The target is a putative toxin-antitoxin system toxin component of the PIN family, from Candidatus Beckwithbacteria.

Target sequence: MTKRLPRLVLDTNVYISAFLFGGNADKCLDLAREGEINLIISSEILLELAEKLSGKFFWTEKDIVKVIRRIGDLATMVQPKQKLECALAGKADYLVTGDKKHLLVLKSFQGIKIINPAELLAISS

Starting binder: NQREIEEFLEEHLDDFTPEDLEKAKDRQLRRARRLVRELIKDPRRRRRYLRRLEAIEEQIDAADRDDEDFTEAFAEMMVKILAVLRAVRRERRR

Computed backbone of the complex, before any changes:
Amino acid sequence: MTKRLPRLVLDTNVYISAFLFGGNADKCLDLAREGEINLIISSEILLELAEKLSGKFFWTEKDIVKVIRRIGDLATMVQPKQKLECALAGKADYLVTGDKKHLLVLKSFQGIKIINPAELLAISS
Amino acid sequence: NQREIEEFLEEHLDDFTPEDLEKAKDRQLRRARRLVRELIKDPRRRRRYLRRLEAIEEQIDAADRDDEDFTEAFAEMMVKILAVLRAVRRERRR
């Protein structure tokens, strides 16, 4: 009868792309805002995001706190330490990433499909 | 730093339309100006940083949006903006 919403983990760099540049990554976040997907996140992904925003992009703590709160309003928190472990713990259908070198080449991992933002949007349309 | 920004964009290249990059340009310049105004209190240094950001904006605004080189121009803009923000951070840490 009822299909549950797709459960997705977004790679840290997908969040960074969305918040800095927009694009397909921001459209993926729109799907969560509109209730079309269940976004899964862990404290480790949040910490990595904050570290990169501060260290590589020179965001202030004030700006970082704002985006962390926005993510917290959209996402379900789980406790694993790694993005693949987060996807497993959250029973994710997809891991959404731009990492062509290490993650996208795997195509899947233990039943989790590894795709980029454009591929997610194509599935959702 | 330009290499790092270029690598980030290459990782997500298919995600960016010219419209997306135009909005991102505006967002990045707006944020940089806000930070300079908030964090640099000396009027002469503040004006110097704002003039650097204005020059960066003029350079990217002159780039052809339909040119395959626009992504490169955007990457160059980001490197220059990040250099300004790095300098602003260094003044705060003193």

All structures and binding outcomes here come from computational predictions, and none has been measured.

The first mutant changes D to F at position 15 and D to N at position 20. Predicted binding is greatly reduced, and the binder no longer has a reliable placement on the target. In the starting design, the binder's loop residue D15 lies against target N24 and P117, with a backbone hydrogen bond to N24, while its D20 in helix 2 rests on target G23. The pair removes two negative charges and adds a bulky ring, and either could be responsible. The starting design remains the running best.

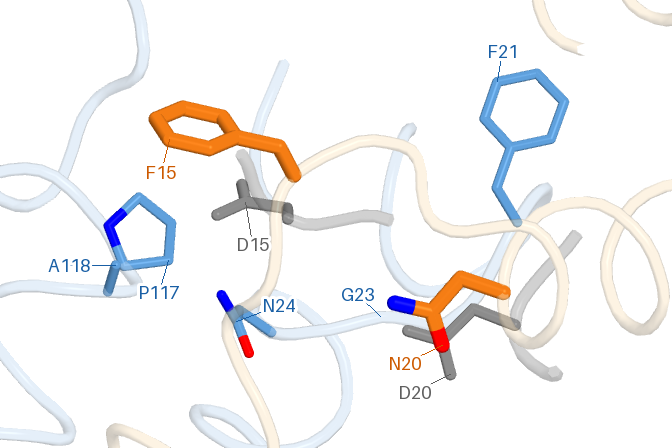
D to F at 15 and D to N at 20, overlaid on the earlier pose near target G23, N24 and P117, with old side chains gray, new ones orange and target residues blue. Here and below, any dashes link polar atoms that lie close in one sampled model; the discussion ignores those that don't recur across predictions.

With E to A at position 11, in helix 1, predicted binding is essentially unchanged. The glutamate hydrogen-bonds to target N13 and the backbone of D99, but it also brings its charge close to the target's acidic D11 and D99. Alanine only grazes target G98, and binder H12 loses touch with target V14. The lost contacts and the relieved repulsion may roughly cancel. The replacement is not kept.

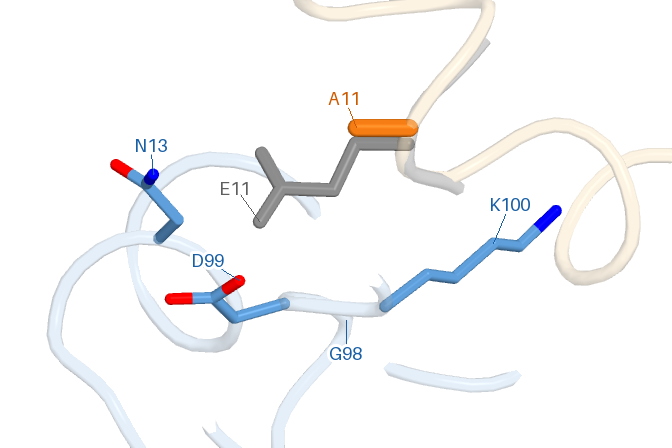
E to A at 11, beside target N13, G98, D99 and K100.

The next mutant combines I to Y at position 5, F to W at 8, Q to P at 28 and R to L at 31. Predicted binding is sharply reduced, with no dependable model of the complex. Originally, binder I5 touches target F57, and F8 nestles among target N13, I16, S17 and F21. In helix 2, Q28 and R31 hydrogen-bond to the target backbone at L20 and F57. Larger rings may crowd the first site, while the second loses its side-chain donors and gains a helix-disrupting proline.

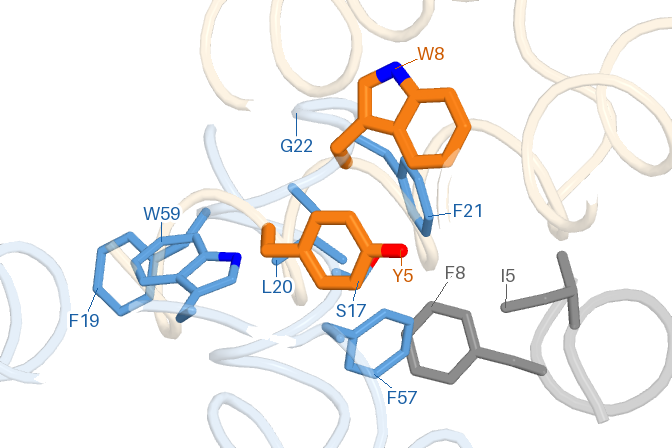
F to W at 8 and I to Y at 5, overlaid on the earlier pose with target S17, L20, F21 and F57.

Another set takes I to V at position 5, D to E at 20, Q to I at 28 and R to F at 31. Here too predicted binding is much reduced, and the binder's position becomes uncertain. Isoleucine and phenylalanine cannot reproduce the hydrogen bonds of binder Q28 and R31, and valine has less reach toward target F57. With four replacements together, the cause stays open.

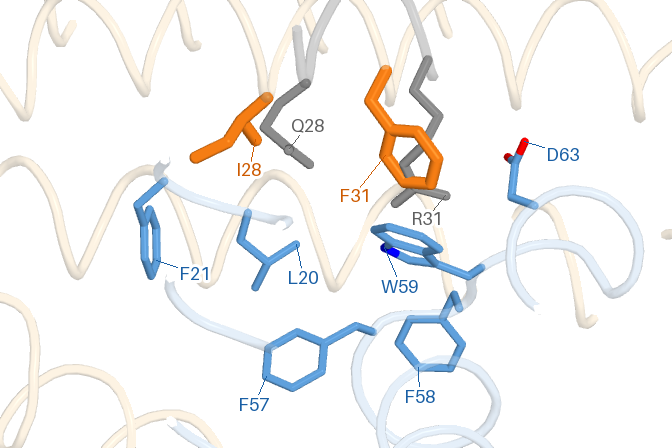
R to F at 31 and Q to I at 28, near target L20, F21, F57, W59 and D63.

Changing A to K at position 75, in helix 4, improves predicted binding. Neither side chain makes lasting contact with the target. Elsewhere, binder E11 is no longer close to the like charge of target D11, which could reflect a small shift in pose, but the contacts offer no direct explanation. This mutant becomes the running best.

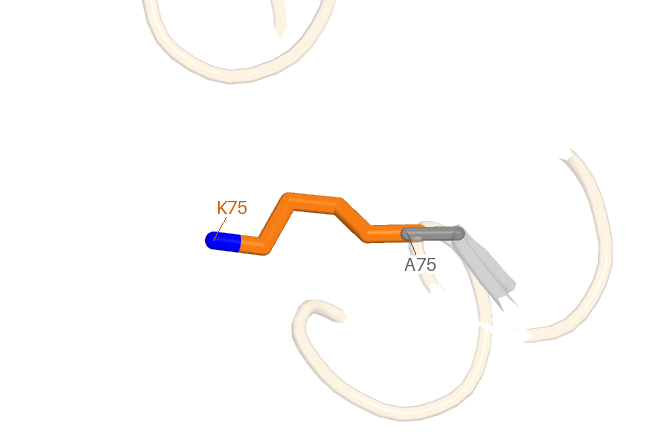
A to K at 75, with no target residue close enough to show.

Building on it, E to N at position 11 is paired with L to Y at 85. Predicted binding is heavily reduced, and no trustworthy pose emerges. Binder E11 had been next to target G98 and D99, and L85 against target F58. Since alanine was tolerated at 11, losing that charge is an unlikely explanation. Suspicion leans toward the larger, more polar tyrosine, though it is not tested alone.

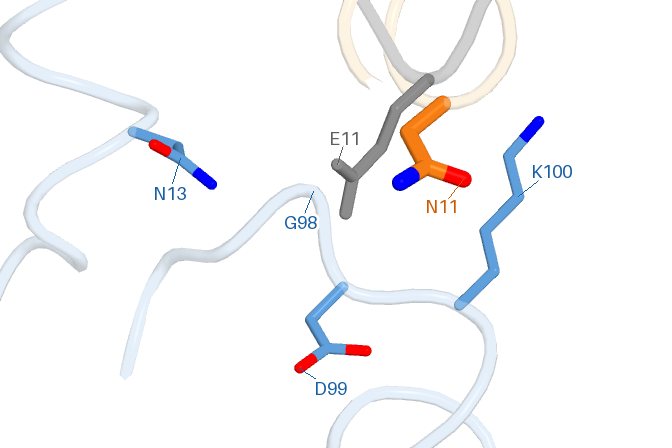
E to N at 11, by target N13, G98, D99 and K100.

Now come E to D at position 11, D to E at 20, L to Q at 39 and R to K at 86. Together they improve predicted binding. The shorter D11 only skims target G98, D99 and K100, without the earlier repulsion from D99. The longer E20 forms a salt bridge with target K27, and binder E7 gains one with target K101. Q39 brushes target T60, which leucine did not steadily reach, and K86 keeps the contact with target F58. Better charge matching is a plausible reason for the gain, and all four replacements enter the running best.

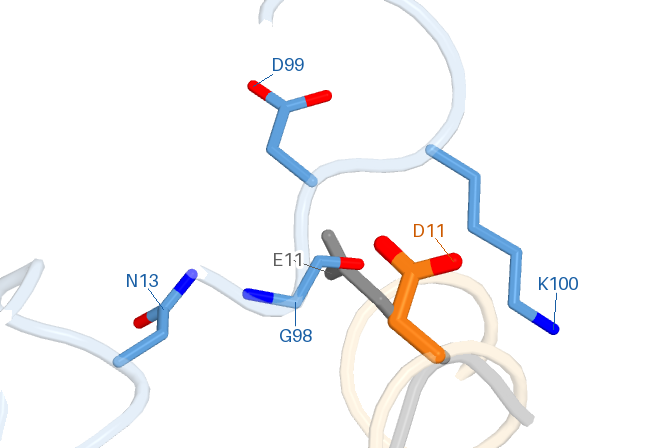
E to D at 11, with target N13, G98, D99 and K100.

L to A at position 82 and L to I at 85 leave predicted binding greatly reduced, without a convincing bound arrangement. Both leucines sit in helix 4, where L82 covers target F57 and F58, and L85 adds to the contact with F58. Alanine removes much of that nonpolar surface, and isoleucine reshapes it, so the rings may be left poorly covered.

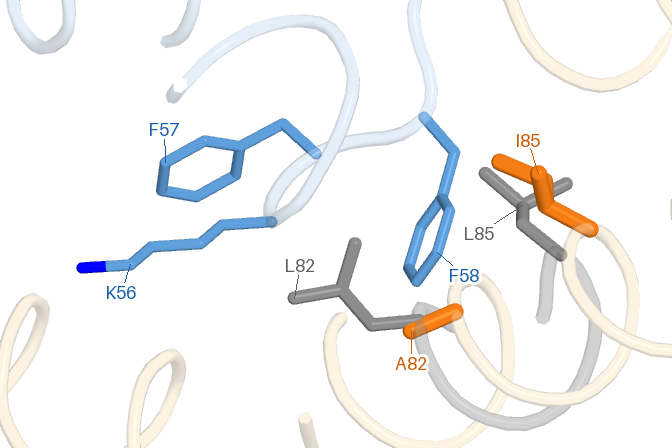
L to A at 82 and L to I at 85, facing target K56, F57 and F58.

For Q to L at position 39 with F to M at 74, predicted binding is again strongly reduced and the pose is unresolved. Binder Q39 makes only a light contact with target T60, and leucine there simply restores the starting residue. F74, in helix 4, leans on target F21. Exchanging that rigid ring for a flexible chain looks the likelier problem.

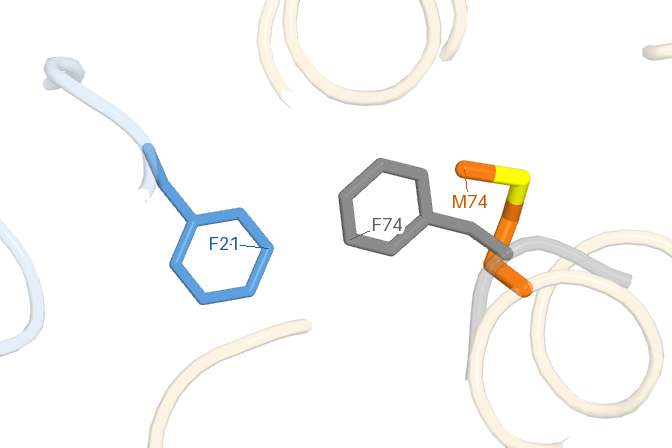
F to M at 74, next to target F21.

The following mutant has D to Y at position 14, A to S at 24, M to R at 78 and R to S at 89. Predicted binding is reduced by a wide margin, and the model cannot settle on a complex. Binder D14 had a salt bridge with target K100, and R89 hydrogen-bonded to the target backbone at S54 and W59. Binder A24 and M78 both bordered target F21, so the mutant also puts a hydroxyl and a charge beside a hydrophobic ring. Any of these could be costly.

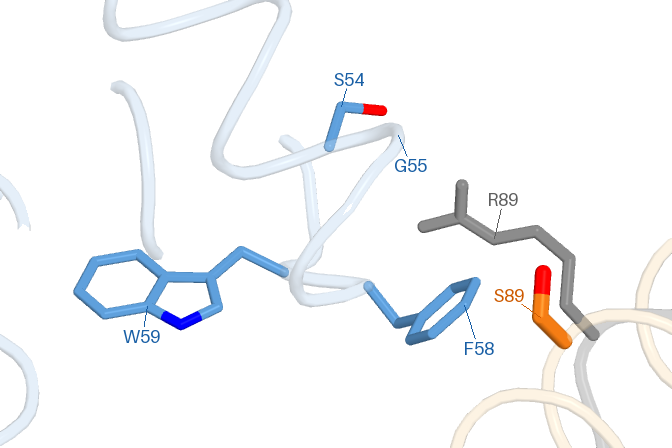
R to S at 89, near target S54, G55, F58 and W59.

Q to V at position 28 and R to H at 31, both in helix 2, give improved predicted binding. Valine gives up the hydrogen bond to the backbone of target L20 but stays against F21. Histidine remains on target W59, without arginine's salt bridge to D63, and binder R27 newly contacts target F21. Compact side chains may fit these aromatics better. The original polar contacts are evidently dispensable, so their loss alone is a weak explanation for the earlier results at these positions. Both replacements are carried forward.

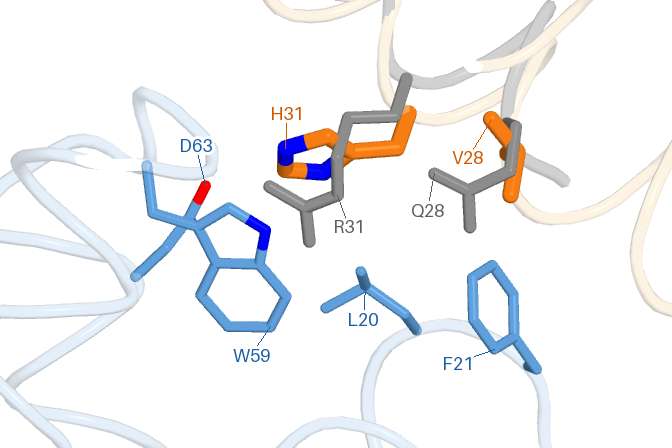
R to H at 31 and Q to V at 28, with target L20, F21, W59 and D63.

With L to T at position 35 and V to F at 79, predicted binding is improved. In helix 2, leucine rested on target T60, whereas threonine only lightly meets T60 and D63. Position 79, in helix 4, has no consistent target contact either way. Binder E38 gains a salt bridge to target K62 but also approaches the like-charged D63, while binder I5 and F16 lose contacts with target F57 and G22, respectively. These mixed changes do not clearly account for the gain. The mutant is the new running best.

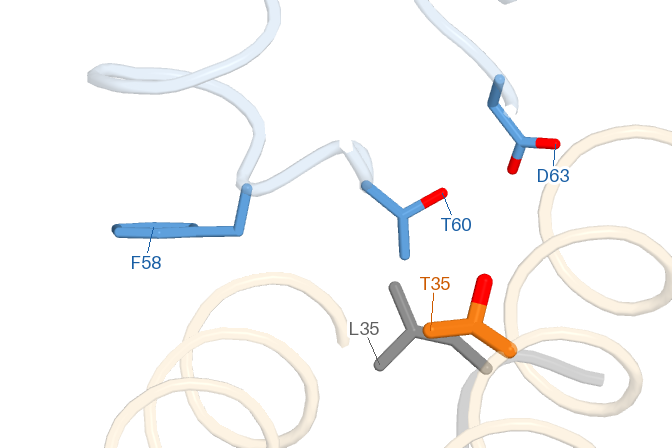
L to T at 35, close to target F58, T60 and D63.

F to M at position 16, in the loop after helix 1, leaves predicted binding about the same. Methionine still reaches target F21, though no longer G23, suggesting that a nonpolar chain can stand in for the ring here. The bonds from binder D15 to target N24 and from binder E20 to target K27 also vanish, so neither seems essential. The running best keeps F16.

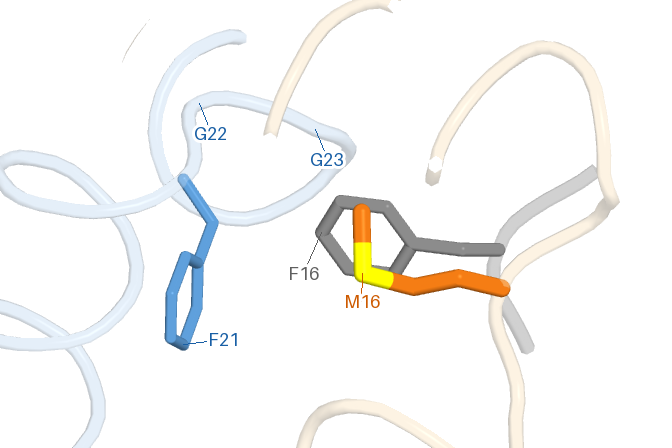
F to M at 16, alongside target F21, G22 and G23.

Next are F to S at position 8, H to L at 12, R to I at 27 and R to Y at 34. Predicted binding is greatly reduced. Binder F8 had spanned target N13, I16, S17, F21 and F57, and serine offers just a hydrogen bond to N13. L12 retains target N13 and S17, trading V14 for G98 and P117. I27 loses a hydrogen bond to the backbone of target F19 and a salt bridge to D26, and Y34 loses the bridge to target D63. The vacated space at 8 and the missing charge pairs are both plausible causes.

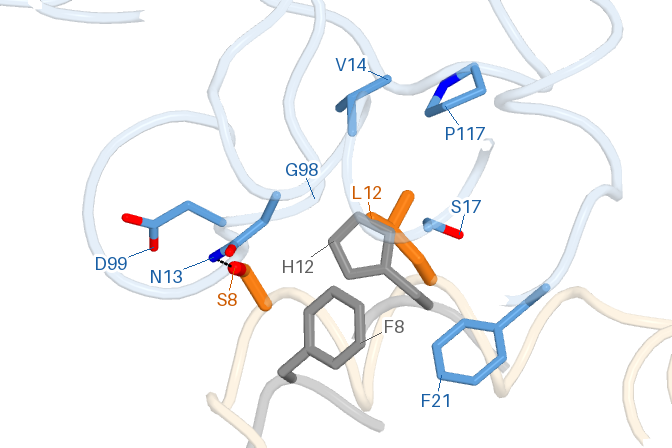
H to L at 12 and F to S at 8, among target N13, V14, S17, F21, G98 and P117.

On its own, H to F at position 12 leaves predicted binding effectively unchanged. The new ring preserves contacts with target N13, V14 and S17 and adds G98. Binder E4 gains a salt bridge to target K52, while binder D15 loses its hydrogen bond to target N24. Histidine's polar atoms appear unnecessary here, but the replacement brings no advantage and is set aside.

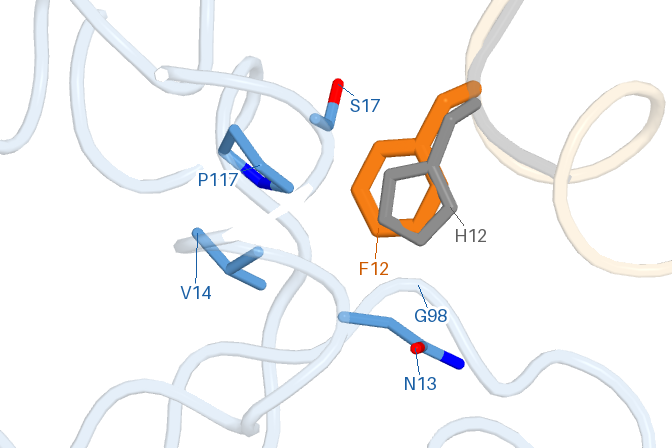
H to F at 12, against target N13, V14, S17 and G98.

A further mutant carries D to E at position 11, R to F at 27, V to N at 28 and R to A at 89. The result is substantially reduced predicted binding. E11 regains a hydrogen bond to the backbone of target D99, along with the charge conflict. F27 touches target L20 but lacks arginine's bonds to F19 and D26, and N28 swaps contact with target F21 for a backbone hydrogen bond to L20. A89 cannot bond to target S54 or W59. The new hydrogen bonds apparently fail to offset what is lost.

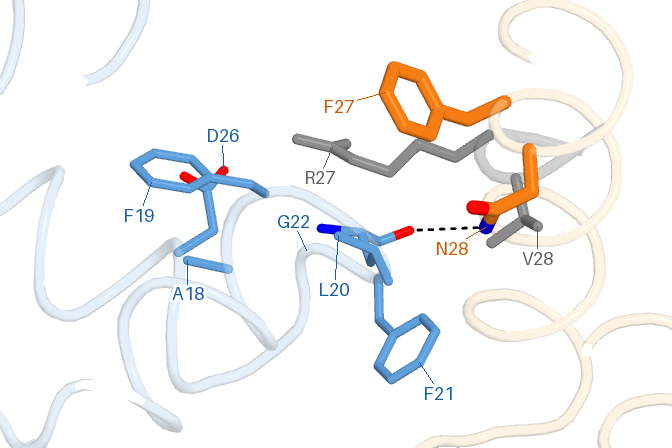
R to F at 27 and V to N at 28, near target F19, L20, F21 and D26.

Predicted binding with N to G at position 1 is about unchanged. The terminal asparagine hydrogen-bonds to target K56, which glycine hardly reaches, while binder R89 picks up a hydrogen bond to target S54. A bond at a probably mobile chain end may count for little. N1 stays in the running best.

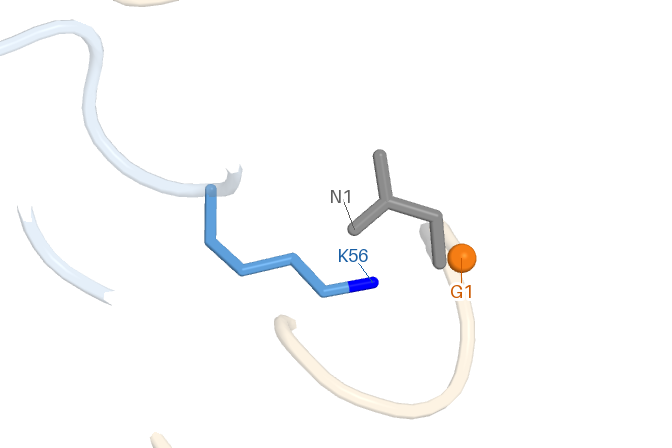
N to G at 1, beside target K56.

When F to Y at position 8 joins F to M at 74, predicted binding is severely reduced and the binder cannot be placed with confidence. Both original rings touch target F21. Tyrosine adds a hydroxyl to the closely surrounded site at 8, where it may not fit. However, M74 also appeared in an earlier mutant with a large drop, so tyrosine need not be the cause.

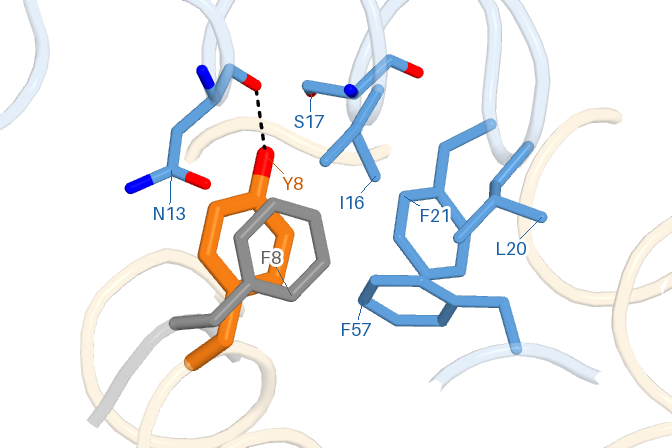
F to Y at 8, surrounded by target N13, I16, S17, F21 and F57.

E to W at position 4, F to L at 16, F to Y at 74 and K to M at 86 together reduce predicted binding considerably. In helix 1, W4 spreads across target N13, K52, K56 and F57 but gives up the salt bridge to K56. L16 holds on to target F21 while losing G23, and M86 still meets target F58. Y74 no longer contacts F21 consistently. Once more a large drop accompanies the loss of binder F74, although the other replacements may contribute.

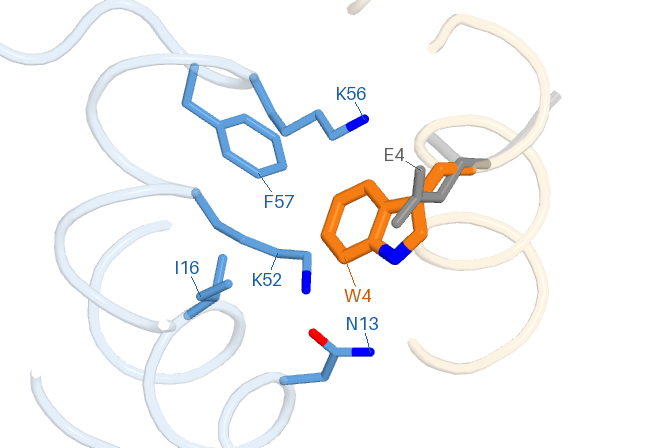
E to W at 4, with target N13, K52, K56 and F57.

The best design overall is the running best established by L to T at 35 and V to F at 79. It also carries D11, E20, V28, H31, Q39, K75 and K86. Its predicted binding is greatly improved over the start, and its interface is modelled with confidence.

Final binder: NQREIEEFLEDHLDDFTPEELEKAKDRVLRHARRTVREQIKDPRRRRRYLRRLEAIEEQIDAADRDDEDFTEAFKEMMFKILAVLKAVRRERRR

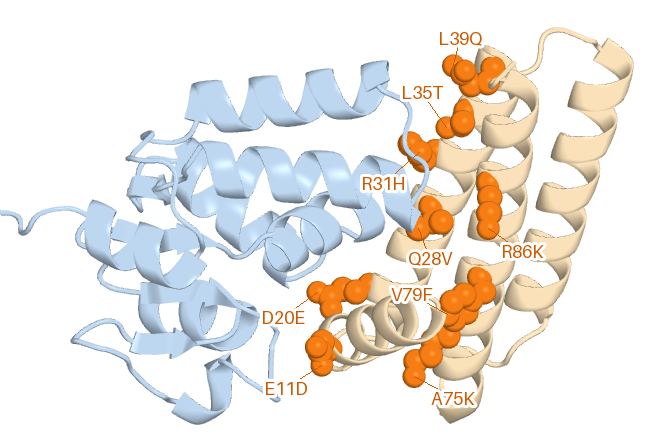
The final complex, with the target pale blue, the binder pale orange and side chains that differ from the start shown as orange spheres.

The predictions favor a binder that encloses target F21 in nonpolar side chains: phenylalanines at binder positions 8 and 74, supported by L9, L13, A24, V28, M78 and either F or M at 16. The target's F57, F58 and W59 form a second aromatic patch, met by binder F8, L82, H31 and the long side chains at 86 and 89. At binder position 12, either histidine or phenylalanine serves.

Around this core, the models favor complementary charges. Binder E4, E7, D14, E20 and E38 pair with target K56, K101, K100, K27 and K62, respectively, and binder R27 and R34 with target D26 and D63. Arginines at 27 and 89 also bond to the target backbone. Near the target's acidic D99, the short aspartate at binder position 11 features in the best design, and alanine was tolerated earlier. Lysine at 75 helps predicted binding for reasons the contacts leave unclear.

The predictions argue against replacing binder F8 or F74, placing polar groups against target F21, disturbing the leucines at 82 and 85, or stripping out the arginines at 27 and 89. Each of these warnings comes from mutants with several replacements, so they are firmer for the combinations than for any single residue.